The target is bacterial elongation factor Ts.

Target sequence: MDCKAALLECDGDISKAIDHLRKKGIATAKKRGGRATSQGQVQSYIHAGGKIGVLVEVNCETDFTGKTENFTNFVKDIAIQVAATNPVAIDRERVPKDVLEKEKEIYASQAKSSGKPEKIIEKIVEGKLKKFFSEACLLEQPFVKNPDITIQDLLNELIAKTGENIVVKRFVRFQLGETE

Starting minibinder sequence: QERRRRLERAFEEFKEMFRRRFRRRRRRNGGDDDDDEDDERRFEAQYRIFRSIINEIFDEEEQ

A model of the two together, with the target as the first chain:
């Protein structure tokens, strides 16, 4: 019924109906955010041939939710996403500050060479930073199994289904022969 | 048919992500011709790994 109601509200526009349902998931996740999480799973992903290895920790509120198939599949999806895309950080707050400041300086320098007004330069830099974050931050990346949604969208959907706060806490990624 | 379109779109979208990541690294390093060949090799290696993972995922889902 939610799909039918969203289509009616959006005049049958499937793309708008999908956005409507996504916004509902965001609102539900926002209500659950901030709850303490002490349960969850640690999962691994080893790519065929043993050249890439990932560990991820995802937390939830109860042991019951942490053992469900939906939660388990989410944690596996996160491990695969990390292996495939090699994100810098989980979110914007964890991006190293020196990296962020260097990106800002580069974008500002590039925009200034255009000769455009300062207000326009600021918008250009903001746009370039948003693209940077969408590639560097795990939660902002398009999901490799369905690039129409982000990892944050996938997380919000799980929070809505479980009624619990769920947090991607940390990850590590090893690649054979990587020096750093 | 729809799964094949998603696969092709995923490859193109993430290929551009890896290319942008390579260009960002080059700008920070100051841009040398020898560095270009090494960075290109690193990009190609990372993209090859990405394709391998995505192909494995989509092959499993076709079962």
């Amino acid at each position: 019924m939610d799909c039918k109601a969203a289509l009616l509200e959006c005049d049958g526009d499937i793309s708008k109906a999908i956005d409507h349902l996504r916004k509902k998931g965001i609102a539900t996740a926002k209500k659950r955010g901030g709850r303490a999480t002490s349960q969850g799973q640690v999962q691994s992903y080893i790519h065929a041939g043993g050249k890439i290895g990932v560990l991820v920790e995802v937390n939830c509120e109860t042991d019951f939710t942490g053992k469900t198939e939906n939660f388990t599949n989410f944690v596996k999806d996160i491990a695969i996403q990390v292996a495939a895309t090699n994100p810098v950080a989980i979110d914007r707050e964890r991006v190293p500050k020196d990296v962020l400041e260097k990106e800002k300086e580069i974008y500002a320098s590039q925009a200034k060479s255009s000769g455009k007004p300062e207000k326009i330069i600021e918008k250009i830099v903001e746009g370039k930073l948003k693209k940077f974050f969408s590639e560097a931050c795990l939660l902002e990346q398009p999901f490799v199994k369905n690039p129409d949604i982000t990892i944050q969208d996938l997380l919000n959907e799980l929070i809505a289904k479980t009624g619990e706060n769920i947090v991607v806490k940390r990850f590590v990624r090893f690649q054979l022969g990587e020096t750093e | 048919q729809e799964r094949r379109r998603r696969l092709e779109r995923a490859f193109e979208e993430f290929k551009e992500m890896f290319r942008r990541r390579f260009r960002r690294r080059r700008r920070r390093n100051g841009g040398d011709d020898d560095d270009d060949e090494d960075d290109e090799r690193r990009f190609e290696a990372q993209y090859r790994i990405f394709r391998s993972i995505i192909n494995e995922i989509f092959d499993e889902e076709e079962q």

All structures and binding outcomes described here are computed predictions, not measurements.

Problem: The starting binder is the first reference, the best design so far. What does R21T is to be compared with it as part of the variant R21->T + D36->A, one mutation in each binder helix; what happens?

Solution: Predicted affinity increases, and this variant becomes the reference. In helix 1, R21 hydrogen-bonds to the backbone of target T85 and N86, whereas the short T21 only grazes target E135. Position 36, in helix 2, has no lasting contact either way. Binder F14, M17 and R28 gain contacts with target P147, Q141 and V99, respectively. Helix 1 may settle better without the long arginine, but neither mutation is tested alone.

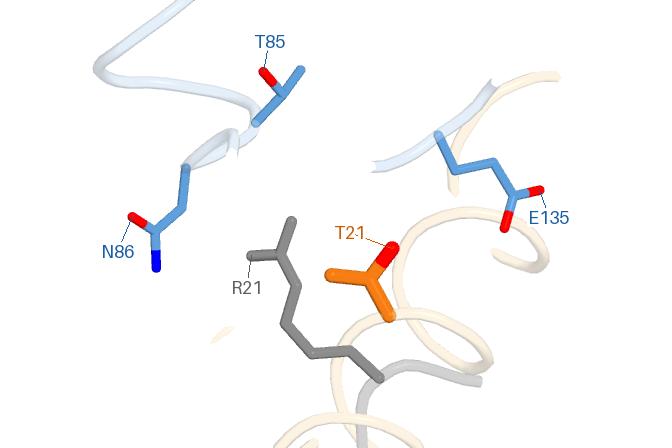
R21->T is shown with the old side chain in gray, the new one in orange, and target T85, N86 and E135 in blue. In every panel, a dashed line is a polar contact in that particular model; the text goes by what most predictions agree on, which may be fewer bonds.

Problem: With both mutations carried forward, how does F14->L + R28->Q + F50->E fare?

Solution: Computed binding goes down. In helix 1, F14 lies against target T85, P142, V144 and P147, and the smaller leucine keeps only V144. Q28 hydrogen-bonds to target E103 but lacks the charge for arginine's salt bridge. In helix 2, E50 hardly reaches target A84, where the phenylalanine rests. Lost nonpolar contact and lost charge pairing could both contribute.

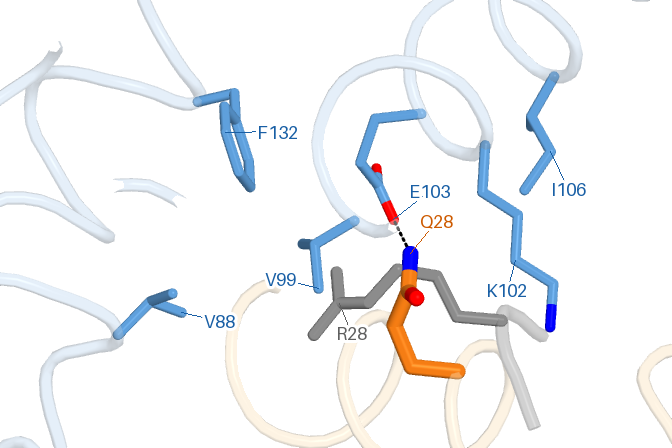
R28->Q is shown near target V99, K102, E103 and I106.

Problem: What follows from R24->V in helix 1 + F58->Q in helix 2?

Solution: Predicted affinity decreases sharply. Binder R24 forms a salt bridge with target E135 and a hydrogen bond with Y107. Valine still touches target E103 and F132 but can make neither polar bond. Binder F58 only skims target V144 and K145, and Q58 has no stable contact. The arginine is the likelier loss, though the variant does not separate the two.

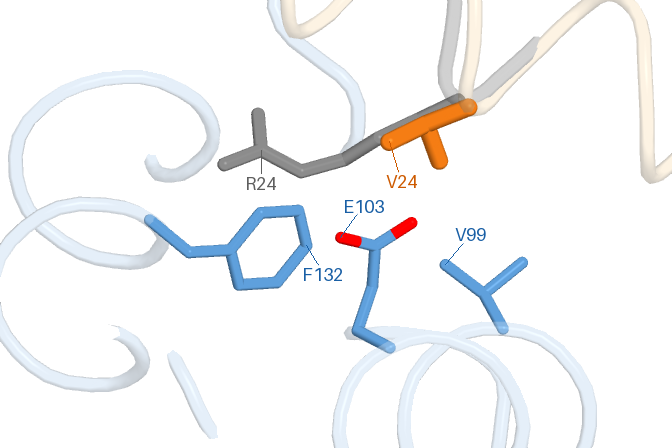
R24->V is shown with target V99, E103 and F132, the old binder overlaid on the new pose.

Problem: How does R26->K + R28->Q, both in helix 1, compare with the reference?

Solution: The pair is predicted to impair binding. Position 26 stays off the target with either side chain. Q28 keeps target V99, loses K102, and trades the salt bridge with E103 for a hydrogen bond. Binder R24 and R27 now pair with E103, apparently without making up the difference. This suggests that a long, positive side chain suits position 28.

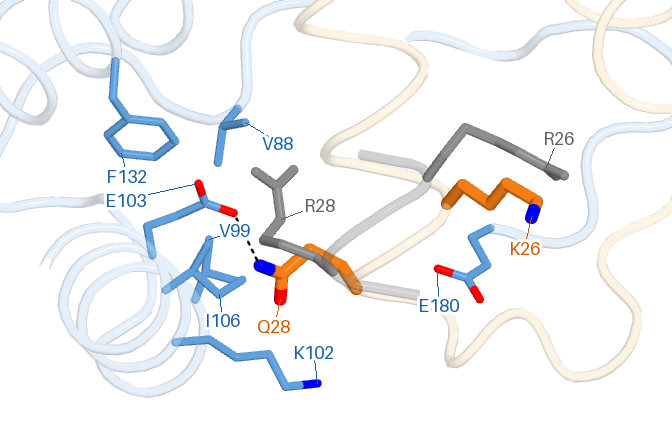
R28->Q and R26->K are shown with target residues including V99, K102, E103 and E180.

Problem: What is the effect of F14->Y + F18->Y + R25->F along helix 1?

Solution: Computed binding goes down steeply. Y14 hydrogen-bonds to the backbone of target P142 and F143 but loses phenylalanine's contact with T85. Y18 draws away from target A84, which F18 touches. F25 meets target E178, where R25 only brushes N86 and E180. The added hydroxyls may fit this largely nonpolar patch poorly, since burying a polar group has a cost that new hydrogen bonds need not repay.

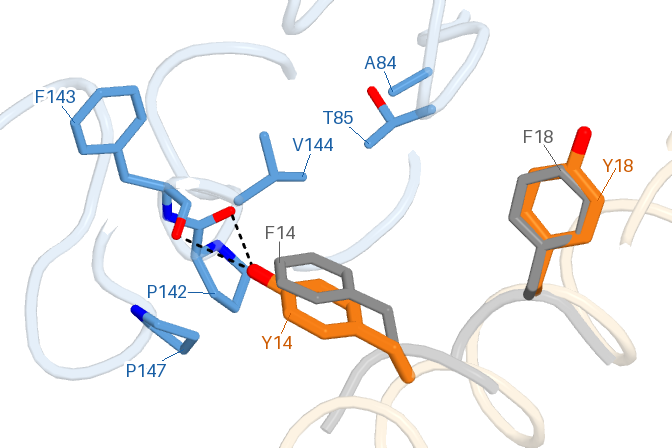
F14->Y and F18->Y are shown beside target A84, T85, P142, F143, V144 and P147.

Problem: What happens in helix 1 with F14->L + R28->K?

Solution: There is a large decrease in predicted affinity. Of the target residues beneath F14, leucine retains only P142. K28 preserves the positive charge, yet it loses the salt bridge with target E103 and scarcely reaches V99. Charge alone seems insufficient here: arginine's longer reach and broad guanidinium group may matter, as may the size of the ring at position 14.

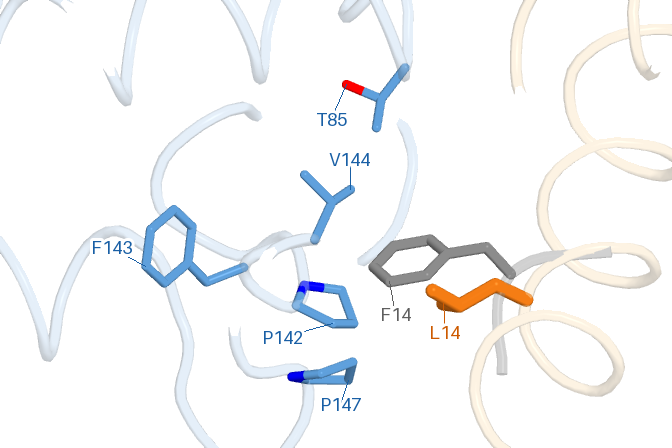
F14->L is shown against target T85, P142, F143, V144 and P147.

Problem: Does R28->Q + R42->I + F50->M change predicted binding?

Solution: Yes, predicted affinity decreases. Q28 stays against target V99 and K102 and hydrogen-bonds to K102 and E103, but the salt bridge is gone. In helix 2, position 42 remains clear of the target, while flexible M50 sits only loosely near target A84. Binder Q46 and E56 also lose hydrogen bonds to target Q175 and H47, so the cost may be spread over both helices.

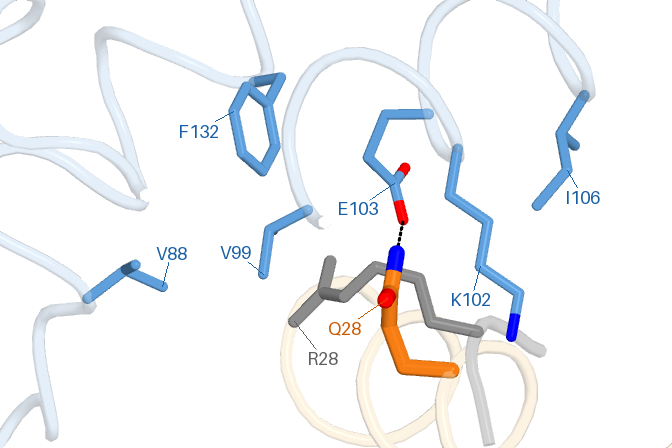
R28->Q is shown among target V99, K102, E103 and I106.

Problem: How does the binder respond to R25->N + R27->F + R28->Y in helix 1?

Solution: These mutations are predicted to impair binding severely. N25 loses a marginal contact, and F27 leans on target I106 just as arginine does. Y28 hydrogen-bonds to target E103 and the V99 backbone but cannot form a salt bridge. Binder R24 also loses its hydrogen bond to target Y107. Stripping so much positive charge from the neighborhood of acidic E103 is a plausible cause.

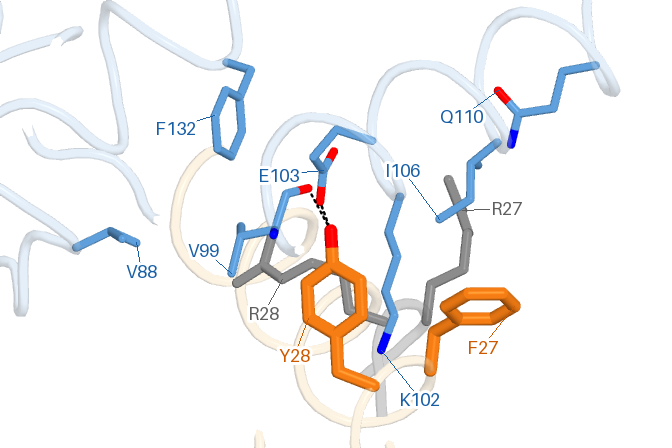
R28->Y and R27->F are shown with target V99, K102, E103, I106 and Q110.

Problem: What comes of E13->W in helix 1 + S52->N + I53->L in helix 2?

Solution: Computed binding goes down. W13 gains a contact with target P142, where the glutamate only grazes P147. N52, however, loses serine's hydrogen bond to target H47. L53 touches the same target residues as isoleucine: H47, A83 and A84. The missing hydrogen bond or leucine's different branching may outweigh whatever the tryptophan adds.

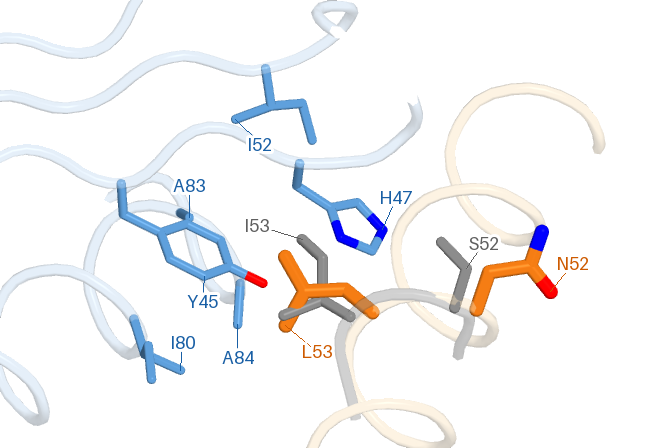
I53->L and S52->N are shown near target Y45, H47, A83 and A84.

Problem: Where does R28->Y + E56->D stand against the reference?

Solution: Predicted affinity decreases. Y28 hydrogen-bonds to target E103 in place of the salt bridge and leaves K102. In helix 2, E56 hydrogen-bonds to target Y45 and H47, and aspartate does neither. It has the same charge but is one carbon shorter, probably too short to span the gap.

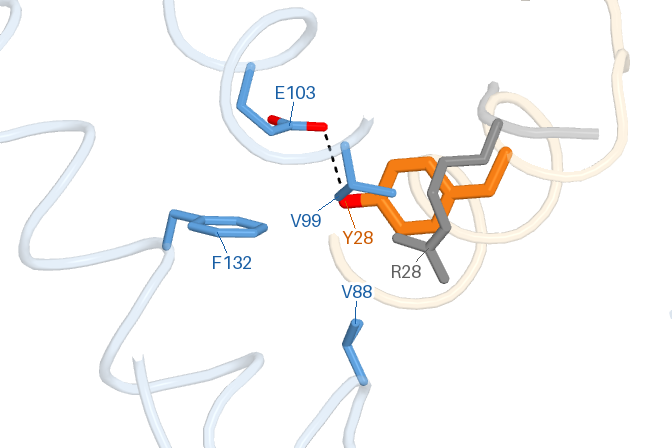
R28->Y is shown with target V88, V99, E103 and F132, the old binder overlaid on the new pose.

Problem: What does A10->S + M17->I + F22->A do in helix 1?

Solution: Predicted affinity increases greatly, and this variant becomes the reference. A10 only skims target V144, whereas serine's hydroxyl allows a hydrogen bond to that residue's backbone, and S10 also touches P147. I17 keeps methionine's contact with target E135 and swaps Q141 for the nonpolar P142. Position 22 is off the interface before and after. Binder R6 and F50 gain contacts with target N146 and V144. A closer fit along this target loop is a reasonable explanation, but the credit belongs to the set.

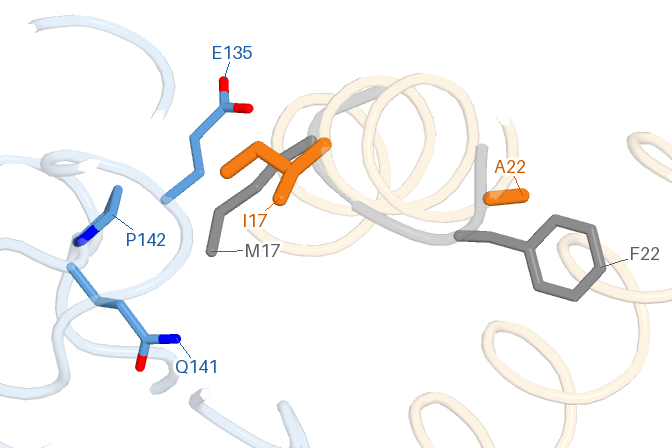
M17->I and F22->A are shown with target E135, Q141 and P142.

Problem: Starting from this new reference, what is the result of R6->L + I53->M + E61->A?

Solution: The combination is predicted to impair binding. L6, in helix 1, still meets target N146, and M53 keeps isoleucine's target neighbors Y45, H47, A83 and A84. Near the end of helix 2, A61 cannot replace glutamate's salt bridge with target K145. Binder S52 and E56 also lose hydrogen bonds to target H47 and Y45, so weaker polar anchoring may be responsible.

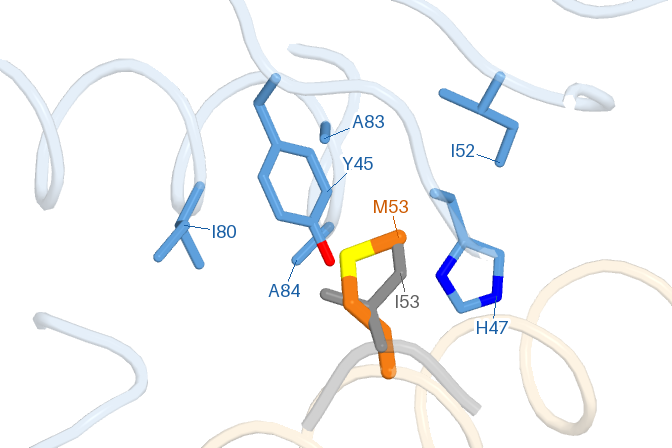
I53->M is shown among target Y45, H47, I80, A83 and A84.

Problem: How does S10->Y + I53->V fare?

Solution: Computed binding goes down by a wide margin. Y10 hydrogen-bonds to target D148 but gives up serine's bond to the V144 backbone. Nearby, binder R6, R9 and E13 lose their contacts with target N146, D148 and P142, as if the bulky ring crowds helix 1 away from the loop. In helix 2, the smaller V53 no longer reaches target A83.

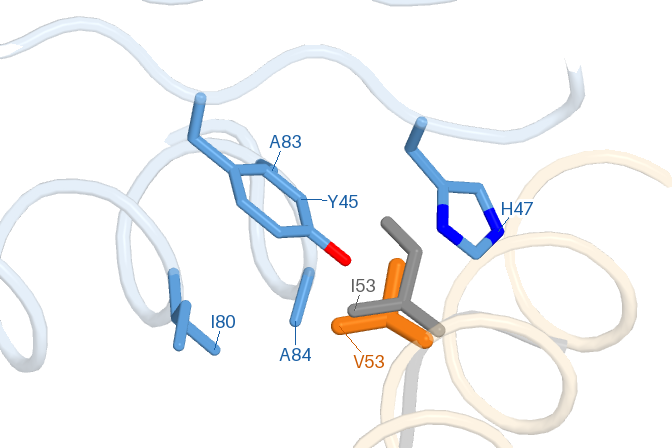
I53->V is shown with target Y45, H47, I80, A83 and A84.

Problem: What is the outcome of F18->H in helix 1 + I49->Y + I54->S in helix 2?

Solution: Predicted affinity decreases drastically, and the model cannot place the binder reliably, so the new contacts are unknown. In the reference, F18, I49 and I54 rest on target T85, I52 and V144, respectively. Each replacement is more polar, which may undermine the hydrophobic interface or the binder's own fold.

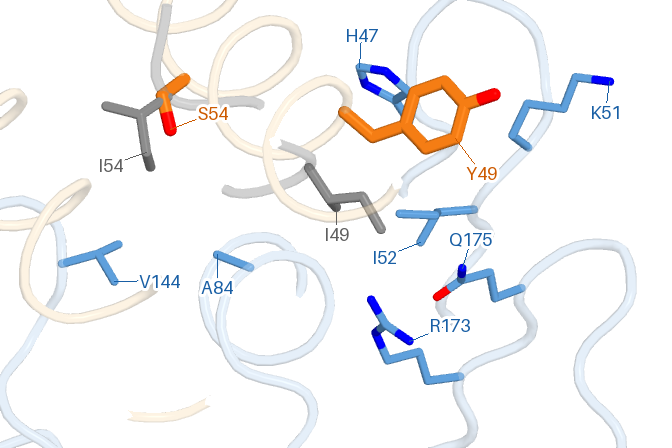
I49->Y and I54->S are shown, in an uncertain pose, with target residues including I52, A84 and V144.

Problem: What happens with R6->L + F14->Q + I54->V?

Solution: This variant is predicted to impair binding greatly. L6 shifts from target N146 to P147. Polar Q14 loses target P142 and V144 and barely reaches T85, while the shorter V54 in helix 2 retreats from V144. Binder S10, E13 and I17 also lose contacts with the target's prolines P147 and P142. The phenylalanine probably helps seat this whole stretch of helix 1.

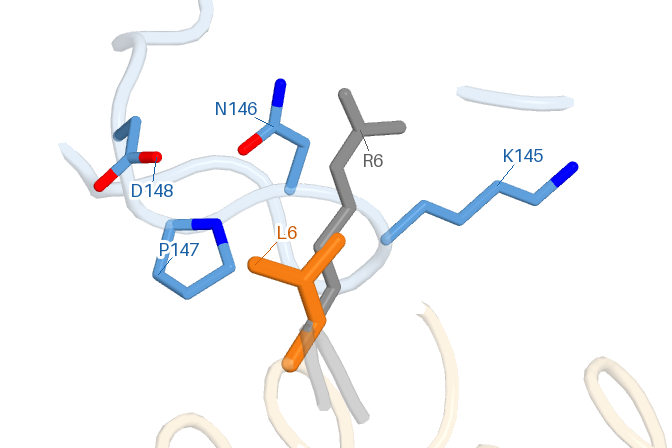
R6->L is shown beside target K145, N146, P147 and D148.

Problem: What effect does R27->L in helix 1 + A45->E in helix 2 have?

Solution: Computed binding stays about the same, so the reference is kept. Leucine lies against target I106 as arginine does, suggesting that a hydrocarbon chain suffices there. E45 adds a hydrogen bond to target Q175, where alanine has no contact. Either both mutations matter little or their effects cancel.

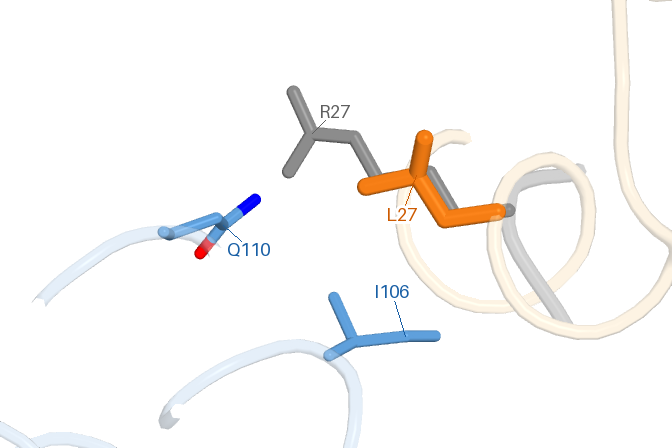
R27->L is shown next to target I106 and Q110.

Problem: How does R6->K + R25->K + I53->L compare?

Solution: Predicted affinity decreases. K6 keeps target N146, position 25 stays off the target, and L53 has the same target neighbors as isoleucine. Binder E56 loses its hydrogen bond to target Y45, hinting at a small shift in helix 2, but the contacts do not clearly explain the result.

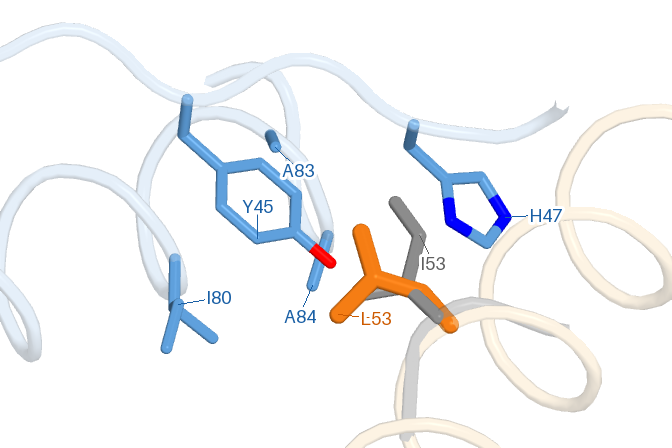
I53->L is shown among target Y45, H47, I80, A83 and A84.

The best design overall carries R21->T + D36->A + A10->S + M17->I + F22->A. Its predicted affinity is far higher than that of the starting binder, and its interface is modelled with confidence.

Final sequence: QERRRRLERSFEEFKEIFRRTARRRRRRNGGDDDDAEDDERRFEAQYRIFRSIINEIFDEEEQ

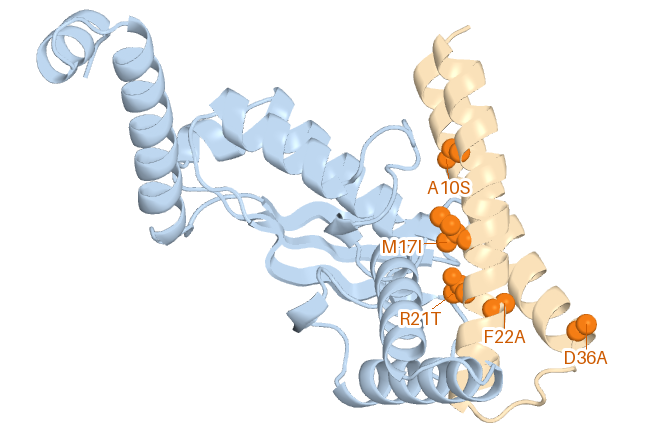
The final complex is shown with the target in pale blue, the binder in pale orange, and side chains that differ from the start as orange spheres.

The predictions favor a nonpolar center with polar anchors around it, although every variant combines mutations, so single preferences are inferences. Over target T85, P142 and V144, they favor phenylalanine at binder position 14, flanked by a small hydrogen-bonding serine at 10, isoleucine at 17 and phenylalanine at 18. Further along helix 1, they favor arginines at 24 and 28, facing target E135 and E103, while position 27 appears to accept leucine.

In helix 2, the predictions favor hydrophobic I49, F50, I53 and I54 against target I52, A83, A84 and V144. Binder S52 and E56 supply hydrogen bonds around target H47 and Y45, and E61 pairs with target K145. The changes to avoid, as modelled, are bulk at 10, smaller or more polar side chains in the center, and loss of charge or reach at the anchors. Even conservative swaps at 14, 28, 53 and 56 appear only in variants with lower predicted affinity.